Recognition of a phage head-to-tail stopper by an antibody Fv

The target is the head-to-tail stopper from Caudoviricetes, or possibly one domain of it: MKQPTMYQHVKLDPAAAAEVGKANLAAEVWTVEFIRPTKQDVVLVNTADAREGKGHMRRLERVPFSALIPAE

The starting design is an antibody Fv: VH: EVQLVESGGGLIQPGGSLRLSCAASGLDLRDYHMSWVRQAPGKGLEWVSVLKLAGYTYYAGSVKGRFTISRDNSKNTLYLQMNSLRAEDTAVYYCARQAQDDNIGVWGQGTTVTVSS VL: DIQMTQSPSSLSASVGDRVTITCRASQSDDNILNWYQQKPGKAPKLLIYADISLQSGVPSRFSGSGSGTDFTLTISSLQPEDFATYYCQQIDPRNKSTFGPGTKVDIK

Backbone model:
């Protein structure tokens, strides 16, 4: 993905997810909650967990733009 | 168009409590990180708190334990509950959608809190 | 909490001058930095977000640069409407924020 935006819904590219042992996360939808354009990475929060509120919220840090695909 | 309108400010004695409101229109508060920022008379901007879209909250050290940020999704309204108020809490309080993207640098007009004997 | 400094705290300049304002964080921890303009009695206005990105509707004479702990706001040719106070804001990956103390730009 060239330029994700704040709050965008994304998925992990299945190949990128599998390469780092996270193939089980490839079907999940994530919300962009922090972007560093100069580093080309994001922080993701699991969209379903976020809608349920606090607790067992899955969060991924320093996810490169290249690992993202649009969920929509 | 996105609009944020603060209310609930006023004059209060030290040790008192106030609840500030921020009514949002043109956005759904569930989808954004929302902040309170304050400015004492003649002073700079001071970040107070953030409510993340995921529901987590963080506070500046100066207000932690005394202030609580929250929202009511049915009213699309952000709140700041301020307890154990001190003179140094005197400020204009702004609510804002936290800016990391184009077209999202939205601030309210502010509401004034004065803490005085 | 991250400590922020801004330099200078104030300056006097003439219309047409190039103005440079510097913001420094006490720690480098993968934050982003915004710049705001504020005029008396008004809410702050976003100029630059995420280090270098120009907010829509902001004149191109404003630019941001820097990375890590050191950031600069530049006004290439100062205009009469640019006399204001300027704040940097740092946001960390958990969305906590800190503002710099501000830089007042006055007419000479």
């Amino acid at each position: 993905m060239k330029q994700p935006t704040m709050y965008q819904h994304v998925k992990l590219d299945p190949a990128a997810a599998a390469e780092v042992g996270k193939a089980n996360l490839a079907a999940e939808v994530w919300t962009v909650e922090f972007i560093r354009p100069t580093k080309q990475d994001v922080v993701l929060v699991n969209t379903a967990d976020a809608r349920e509120g606090k607790g067992h919220m899955r969060r991924l840090e320093r996810v490169p733009f290249s690992a993202l695909i649009p969920a929509e | 168009e996105v609009q944020l309108v603060e209310s609930g400010g006023g004059l209060i004695q030290p040790g008192g409590s106030l609840r500030l409101s921020c009514a949002a229109s043109g956005l759904d508060l569930r989808d954004y990180h929302m902040s309170w920022v304050r400015q004492a008379p003649g002073k700079g901007l001071e970040w107070v708190s953030v409510l993340k879209l995921a529901g987590y909250t963080y506070y500046a050290g100066s207000v932690k334990g005394r202030f609580t940020i929250s929202r009511d999704n049915s009213k699309n309204t952000l709140y700041l509950q301020m307890n154990s108020l001190r003179a140094e809490d005197t400020a204009v309080y702004y609510c804002a959608r936290q800016a990391q993207d184009d077209n999202i640098g939205v601030w309210g007009q502010g509401t004034t809190v004065t803490v005085s004997s | 909490d991250i400590q922020m400094t801004q330099s200078p705290s104030s300056l006097s300049a003439s219309v047409g001058d190039r103005v440079t304002i510097t913001c420094r964080a006490s720690q480098s921890d993968d934050n982003i930095l915004n710049w705001y303009q504020q005029k008396p009695g008004k809410a702050p206005k976003l100029l630059i977000y995420a280090d270098i990105s120009l907010q829509s509707g902001v004149p191109s004479r404003f630019s941001g640069s820097g990375s890590g702990t050191d950031f600069t706001l530049t006004i290439s040719s100062l205009q009469p409407e640019d006399f204001a106070t300027y704040y940097c804001q740092q946001i960390d990956p958990r969305n906590k924020s800190t503002f710099g103390p501000g830089t007042k730009v006055d007419i000479k």

Antibody residues carry the prefix HC for the heavy chain or LC for the light chain, and residues without a prefix belong to the target. Numbering runs sequentially along each chain and follows no antibody scheme. All structures and changes in binding described here are computed predictions, not measurements.

The site lies largely on the target's strands, where the aromatic residues Y7 and F34 accompany the acidic E33. Loops contribute M6, P37, T38 and M57, while R36, R51, R59 and R62 supply positive charge. At the start, the heavy chain covers M6, Y7, E33, R51 and M57, and the light chain meets F34, R36, P37, R59 and R62. Each mutant is made from the best design so far and compared with it.

The mutant LC P93->I + LC R94->N ranks higher than the starting design. In CDR-L3, the isoleucine keeps the backbone hydrogen bond to R59 and exchanges the proline's contact with F34 for contacts with V43 and E61. The asparagine removes a positive charge from beside R59. Better packing or reduced repulsion may outweigh the loss of hydrogen bonds from HC Q100 and LC N95 to the target backbone. Both mutations are carried forward.

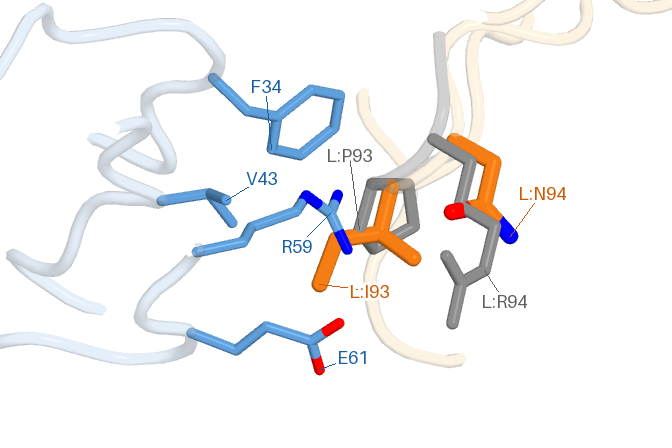
LC P93->I + LC R94->N near F34, V43, R59 and E61, with old side chains in gray, new ones in orange and target residues in blue. Each close-up shows one of several predicted models, with close polar atoms joined by dashes; the text follows the consensus of the predictions, so the two can differ.

HC A54->S is predicted to be advantageous and joins the best design so far. This CDR-H2 residue rests against M57 both before and after the mutation, and elsewhere LC I93 gains contact with F34. The added hydroxyl has no evident hydrogen-bond partner on the target, so the local contacts do not explain the gain.

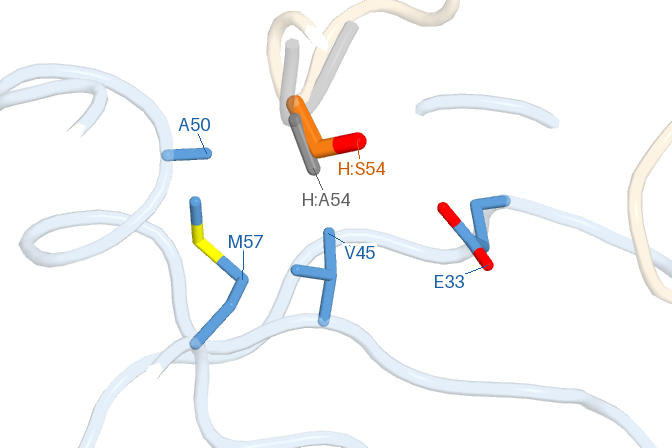
HC A54->S with target residues E33, V45, A50 and M57.

With HC D28->H + HC I104->W, predicted binding is about the same, and neither mutation is kept. The CDR-H1 aspartate only grazes R51, so little is lost when histidine makes no lasting contact. In CDR-H3, tryptophan lies against Y7 as isoleucine does, which suggests that the position has room for a larger side chain but little use for it.

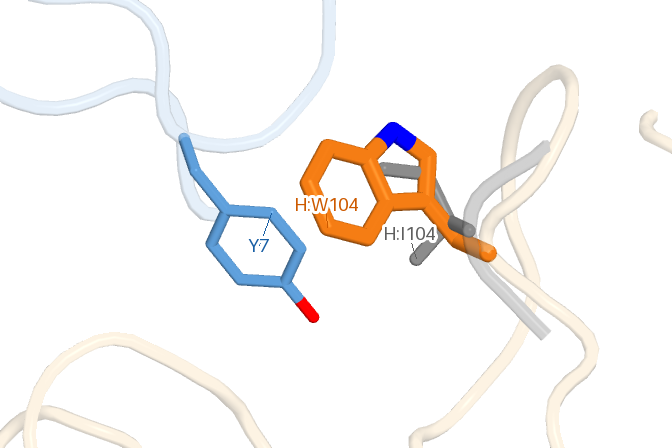
HC I104->W beside target residue Y7.

HC D28->T + HC H33->R ranks far lower and is discarded. The threonine gives up only the marginal contact with R51. The histidine, also in CDR-H1, is much more involved: it packs against Y7 and E33 and forms backbone-mediated hydrogen bonds with both. Arginine retains only the bond to the E33 backbone, and HC I104 also leaves Y7. The likely cause is the loss of a compact ring, which a long cation replaces poorly even beside a glutamate.

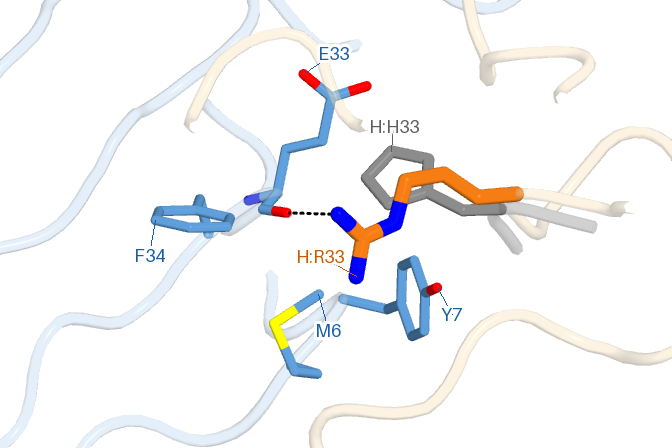
HC H33->R among target residues M6, Y7, E33 and F34.

Predicted binding is weaker for HC D31->N + HC S54->K, and the pair is dropped. The lysine reaches beyond M57 to V45 and forms hydrogen bonds with the backbone of T47, D49 and G53. In CDR-H1, however, the neutral asparagine cannot keep the aspartate's salt bridge to R51, and HC I104 loses Y7. New contacts evidently need not add up to a gain, perhaps because the charge pair is worth more.

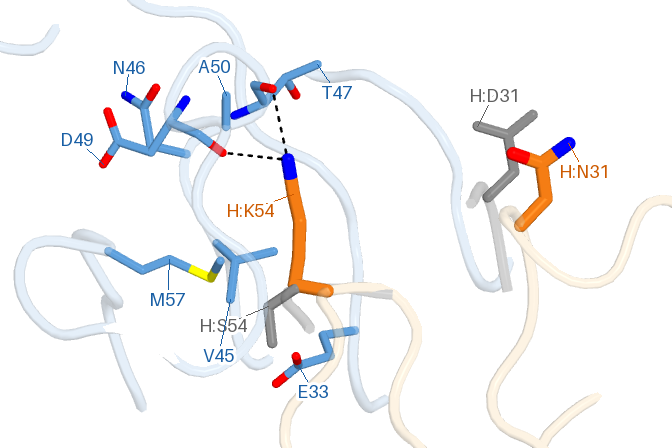
HC D31->N + HC S54->K with target residues including V45, T47, D49 and M57.

HC Y56->R + LC I52->A is predicted to be damaging and is not retained. The CDR-H2 tyrosine lies against M57, a favorable pairing of aromatic ring and methionine, whereas arginine merely brushes G55. In CDR-L2, alanine lacks the reach that brings isoleucine to T38. Both mutations remove packing, and their shares of the loss cannot be separated.

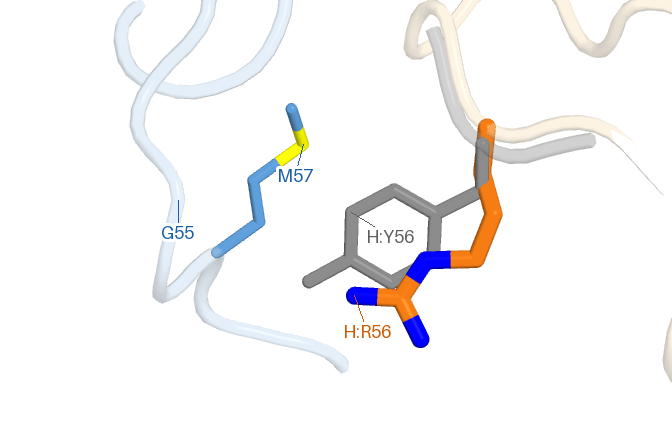
HC Y56->R near target residues G55 and M57.

The single mutation HC R30->S makes predicted binding much weaker, so the arginine stays. This CDR-H1 residue sits close to R51, an apparent charge conflict, but it also packs against that side chain. Serine removes both the conflict and the contact. Arginines can stack despite their like charges, and such packing may matter here, although it hardly accounts for so large a drop.

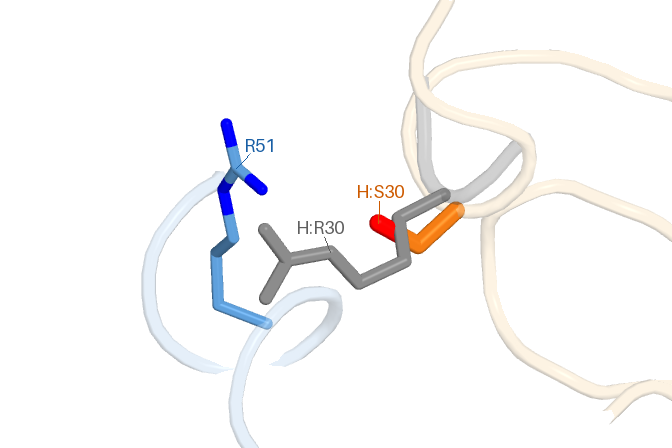
HC R30->S beside target residue R51.

HC R30->K + LC I93->R ranks lower and is set aside. The new light-chain arginine keeps the contacts with F34 and R59 and trades packing against V43 for a salt bridge to E61. The lysine preserves the positive charge but disengages from R51, and the salt bridge from HC D31 to R51 disappears too. Taken with the serine mutant, this suggests that HC R30 contributes through its shape more than its charge.

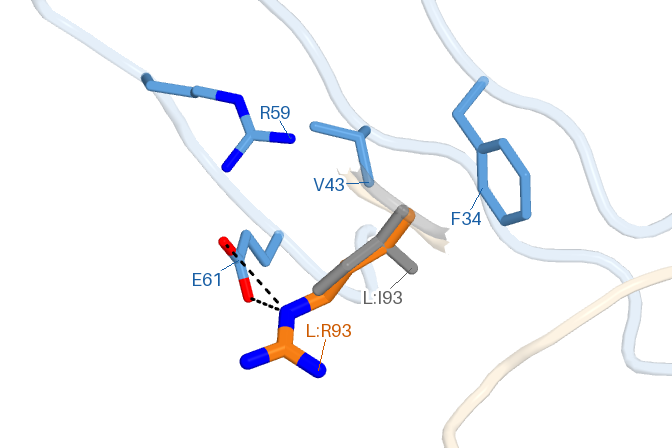
LC I93->R with target residues F34, V43, R59 and E61.

For LC D51->Q + LC N94->Y, the prediction is weaker binding, and neither mutation is adopted. Glutamine loses the aspartate's faint contact with T38, and tyrosine, like asparagine, only skims R59. The larger changes are indirect: LC D30 loses its salt bridge to R62, LC I32 shifts from R36 to P37, and LC A50 leaves P37. The cost may lie in this reseating of the light chain.

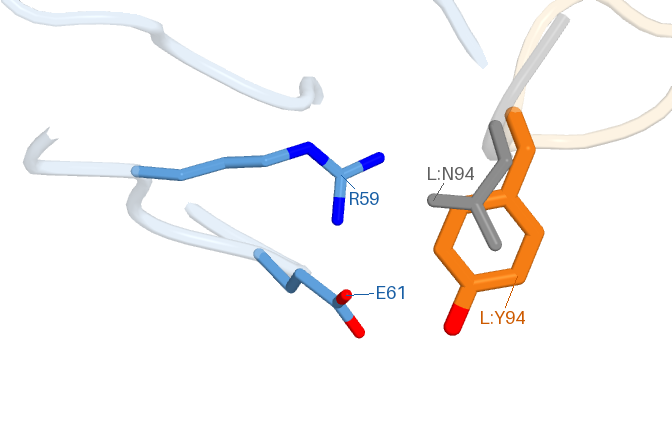
LC N94->Y near target residues R59 and E61.

LC N95->R is predicted to be severely damaging and is rejected. The CDR-L3 asparagine, which in the best design so far again forms a hydrogen bond with the E33 backbone, gives way to an arginine lying against F34. Meanwhile LC I32 loses R36 and LC I52 loses T38. A long, charged side chain in this central position probably displaces its neighbors as well as forfeiting the bond.

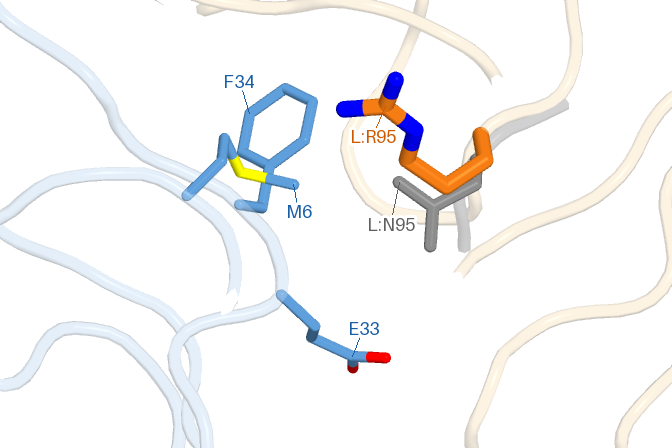
LC N95->R with target residues M6, E33 and F34.

The mutant HC K52->Q + HC I104->W ranks lower, leaving the best design so far unchanged. The CDR-H2 lysine forms a salt bridge with E33 while lying near the like-charged R59, and glutamine scarcely reaches either. The tryptophan makes no stable contact this time. Because it is tolerated in the earlier pairing, the missing salt bridge is the likelier cause.

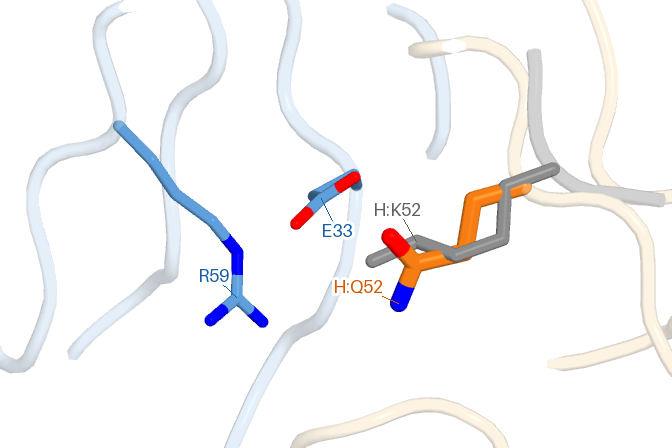
HC K52->Q near target residues E33 and R59.

Predicted binding is far weaker with HC S54->M + LC I32->E, and both mutations are dropped. Methionine adds contacts with V45 and A50, but HC D31 loses its salt bridge to R51 and HC L53 leaves T31. As with lysine, a long side chain here accompanies losses elsewhere. The CDR-L1 glutamate still touches F34 and R36, yet it may pay a desolvation cost where isoleucine offers a nonpolar surface. Either mutation could be responsible.

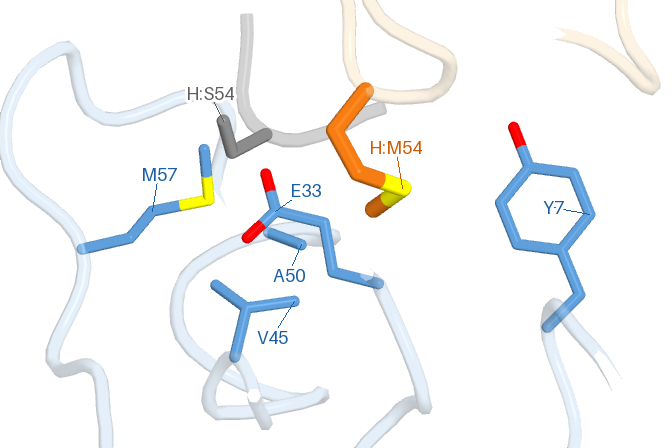
HC S54->M with target residues Y7, E33, V45, A50 and M57.

LC A50->G + LC I52->L ranks higher and becomes the best design so far. Both positions lie in CDR-L2. Glycine gives up the alanine's packing against P37 and only lightly touches P37 and T38, while leucine maintains the contact with T38. These contacts offer no clear reason for the gain. The loop may settle more comfortably, an idea consistent with the hydrogen bond that LC D51 makes to T38 in this design.

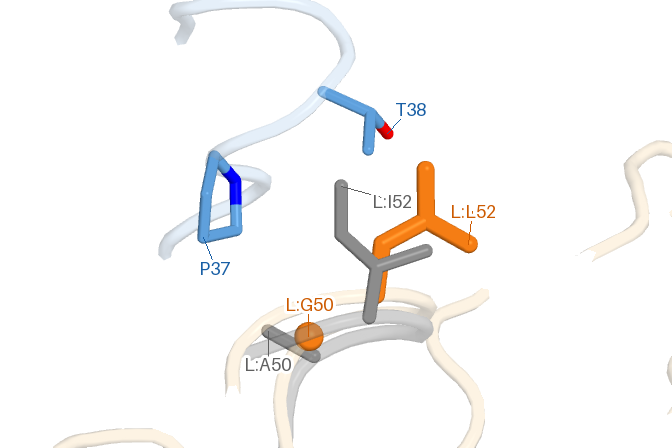
LC A50->G + LC I52->L beside target residues P37 and T38.

LC D51->E + LC L52->I is predicted to be tolerated, with no clear benefit, and is not carried forward. Glutamate preserves the hydrogen bond to T38, while isoleucine loses the leucine's hold on that residue. New contacts from LC D29 to R36 and from LC Y49 to P37 may compensate. LC N95 also loses its bond to the E33 backbone, which suggests that the earlier damage from arginine at that position involves more than this bond.

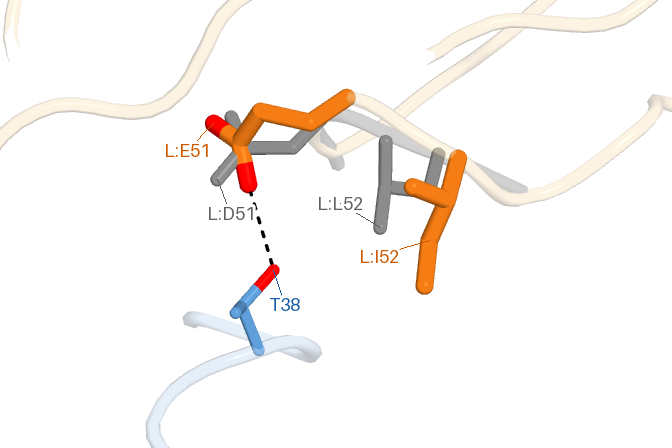
LC D51->E + LC L52->I beside target residue T38.

LC D30->V + LC I91->W ranks far lower and is discarded. The mutant cannot be placed reliably on the target, so its contacts are unknown. Before mutation, the CDR-L1 aspartate forms salt bridges with R36 and R62, and the CDR-L3 isoleucine lies against F34. Valine cannot supply the charge, and tryptophan may crowd F34, but both explanations are conjecture.

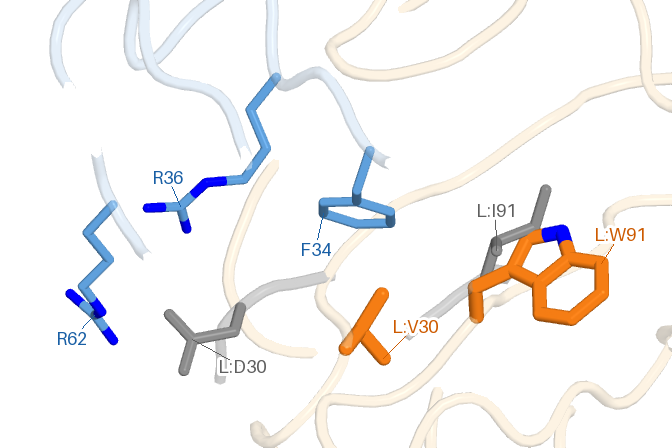
LC D30->V + LC I91->W laid onto the earlier design's pose, with target residues F34, R36 and R62.

With HC Y56->S + HC Q100->F, predicted binding is weaker, and the pair is not kept. In CDR-H3, phenylalanine touches M6 and F34 just as glutamine does, although the adjacent HC D101 loses T5. Serine abandons the tyrosine's contact with M57. Both mutants that remove HC Y56 rank lower, which points to a role for its ring, though neither tests it alone.

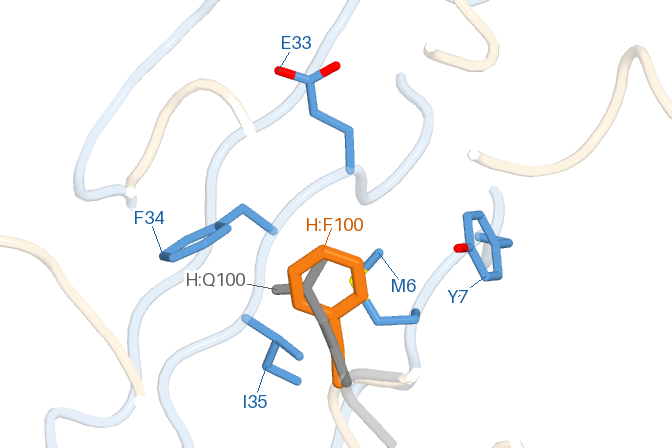
HC Q100->F among target residues M6, Y7, E33, F34 and I35.

The best design overall carries HC A54->S + LC A50->G + LC I52->L + LC P93->I + LC R94->N. It ranks far higher than the starting design, and its interface is predicted with moderate confidence.

Its sequence is: VH: EVQLVESGGGLIQPGGSLRLSCAASGLDLRDYHMSWVRQAPGKGLEWVSVLKLSGYTYYAGSVKGRFTISRDNSKNTLYLQMNSLRAEDTAVYYCARQAQDDNIGVWGQGTTVTVSS VL: DIQMTQSPSSLSASVGDRVTITCRASQSDDNILNWYQQKPGKAPKLLIYGDLSLQSGVPSRFSGSGSGTDFTLTISSLQPEDFATYYCQQIDINNKSTFGPGTKVDIK

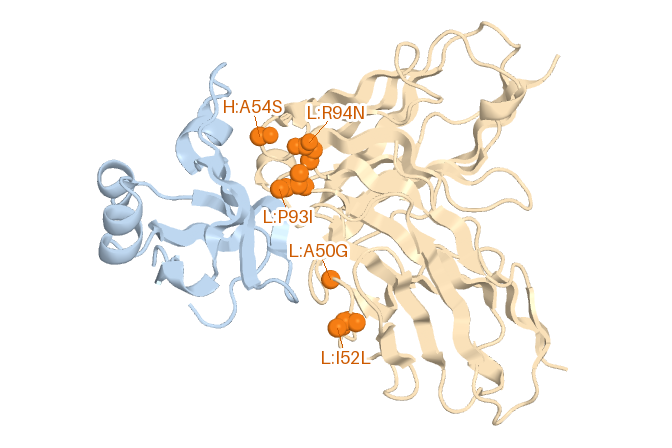
The final complex, with the target in pale blue, the antibody in pale orange and the side chains that differ from the start as orange spheres.

The predictions favor a binder that fits closely around Y7, E33 and F34, with a compact ring at HC H33, a small polar side chain at LC N95 and aliphatic side chains at LC I32, LC I91 and LC I93. Around this center they favor charge pairs: HC K52 with E33, HC D31 with R51, and LC D30 with R36 and R62. They also prefer arginine at HC R30 despite its like-charged neighbor, and appear to prefer an aromatic HC Y56 against M57. Many of these preferences are inferred from paired mutations.

The predicted gains come from modest changes: a small serine at HC S54, a neutral LC N94 together with LC I93 near R59, and LC G50 together with LC L52 facing P37 and T38. The predictions argue against placing arginine in the closely fitted center, shortening side chains that pack against the target, and adding long side chains whose new contacts come at the expense of an existing salt bridge.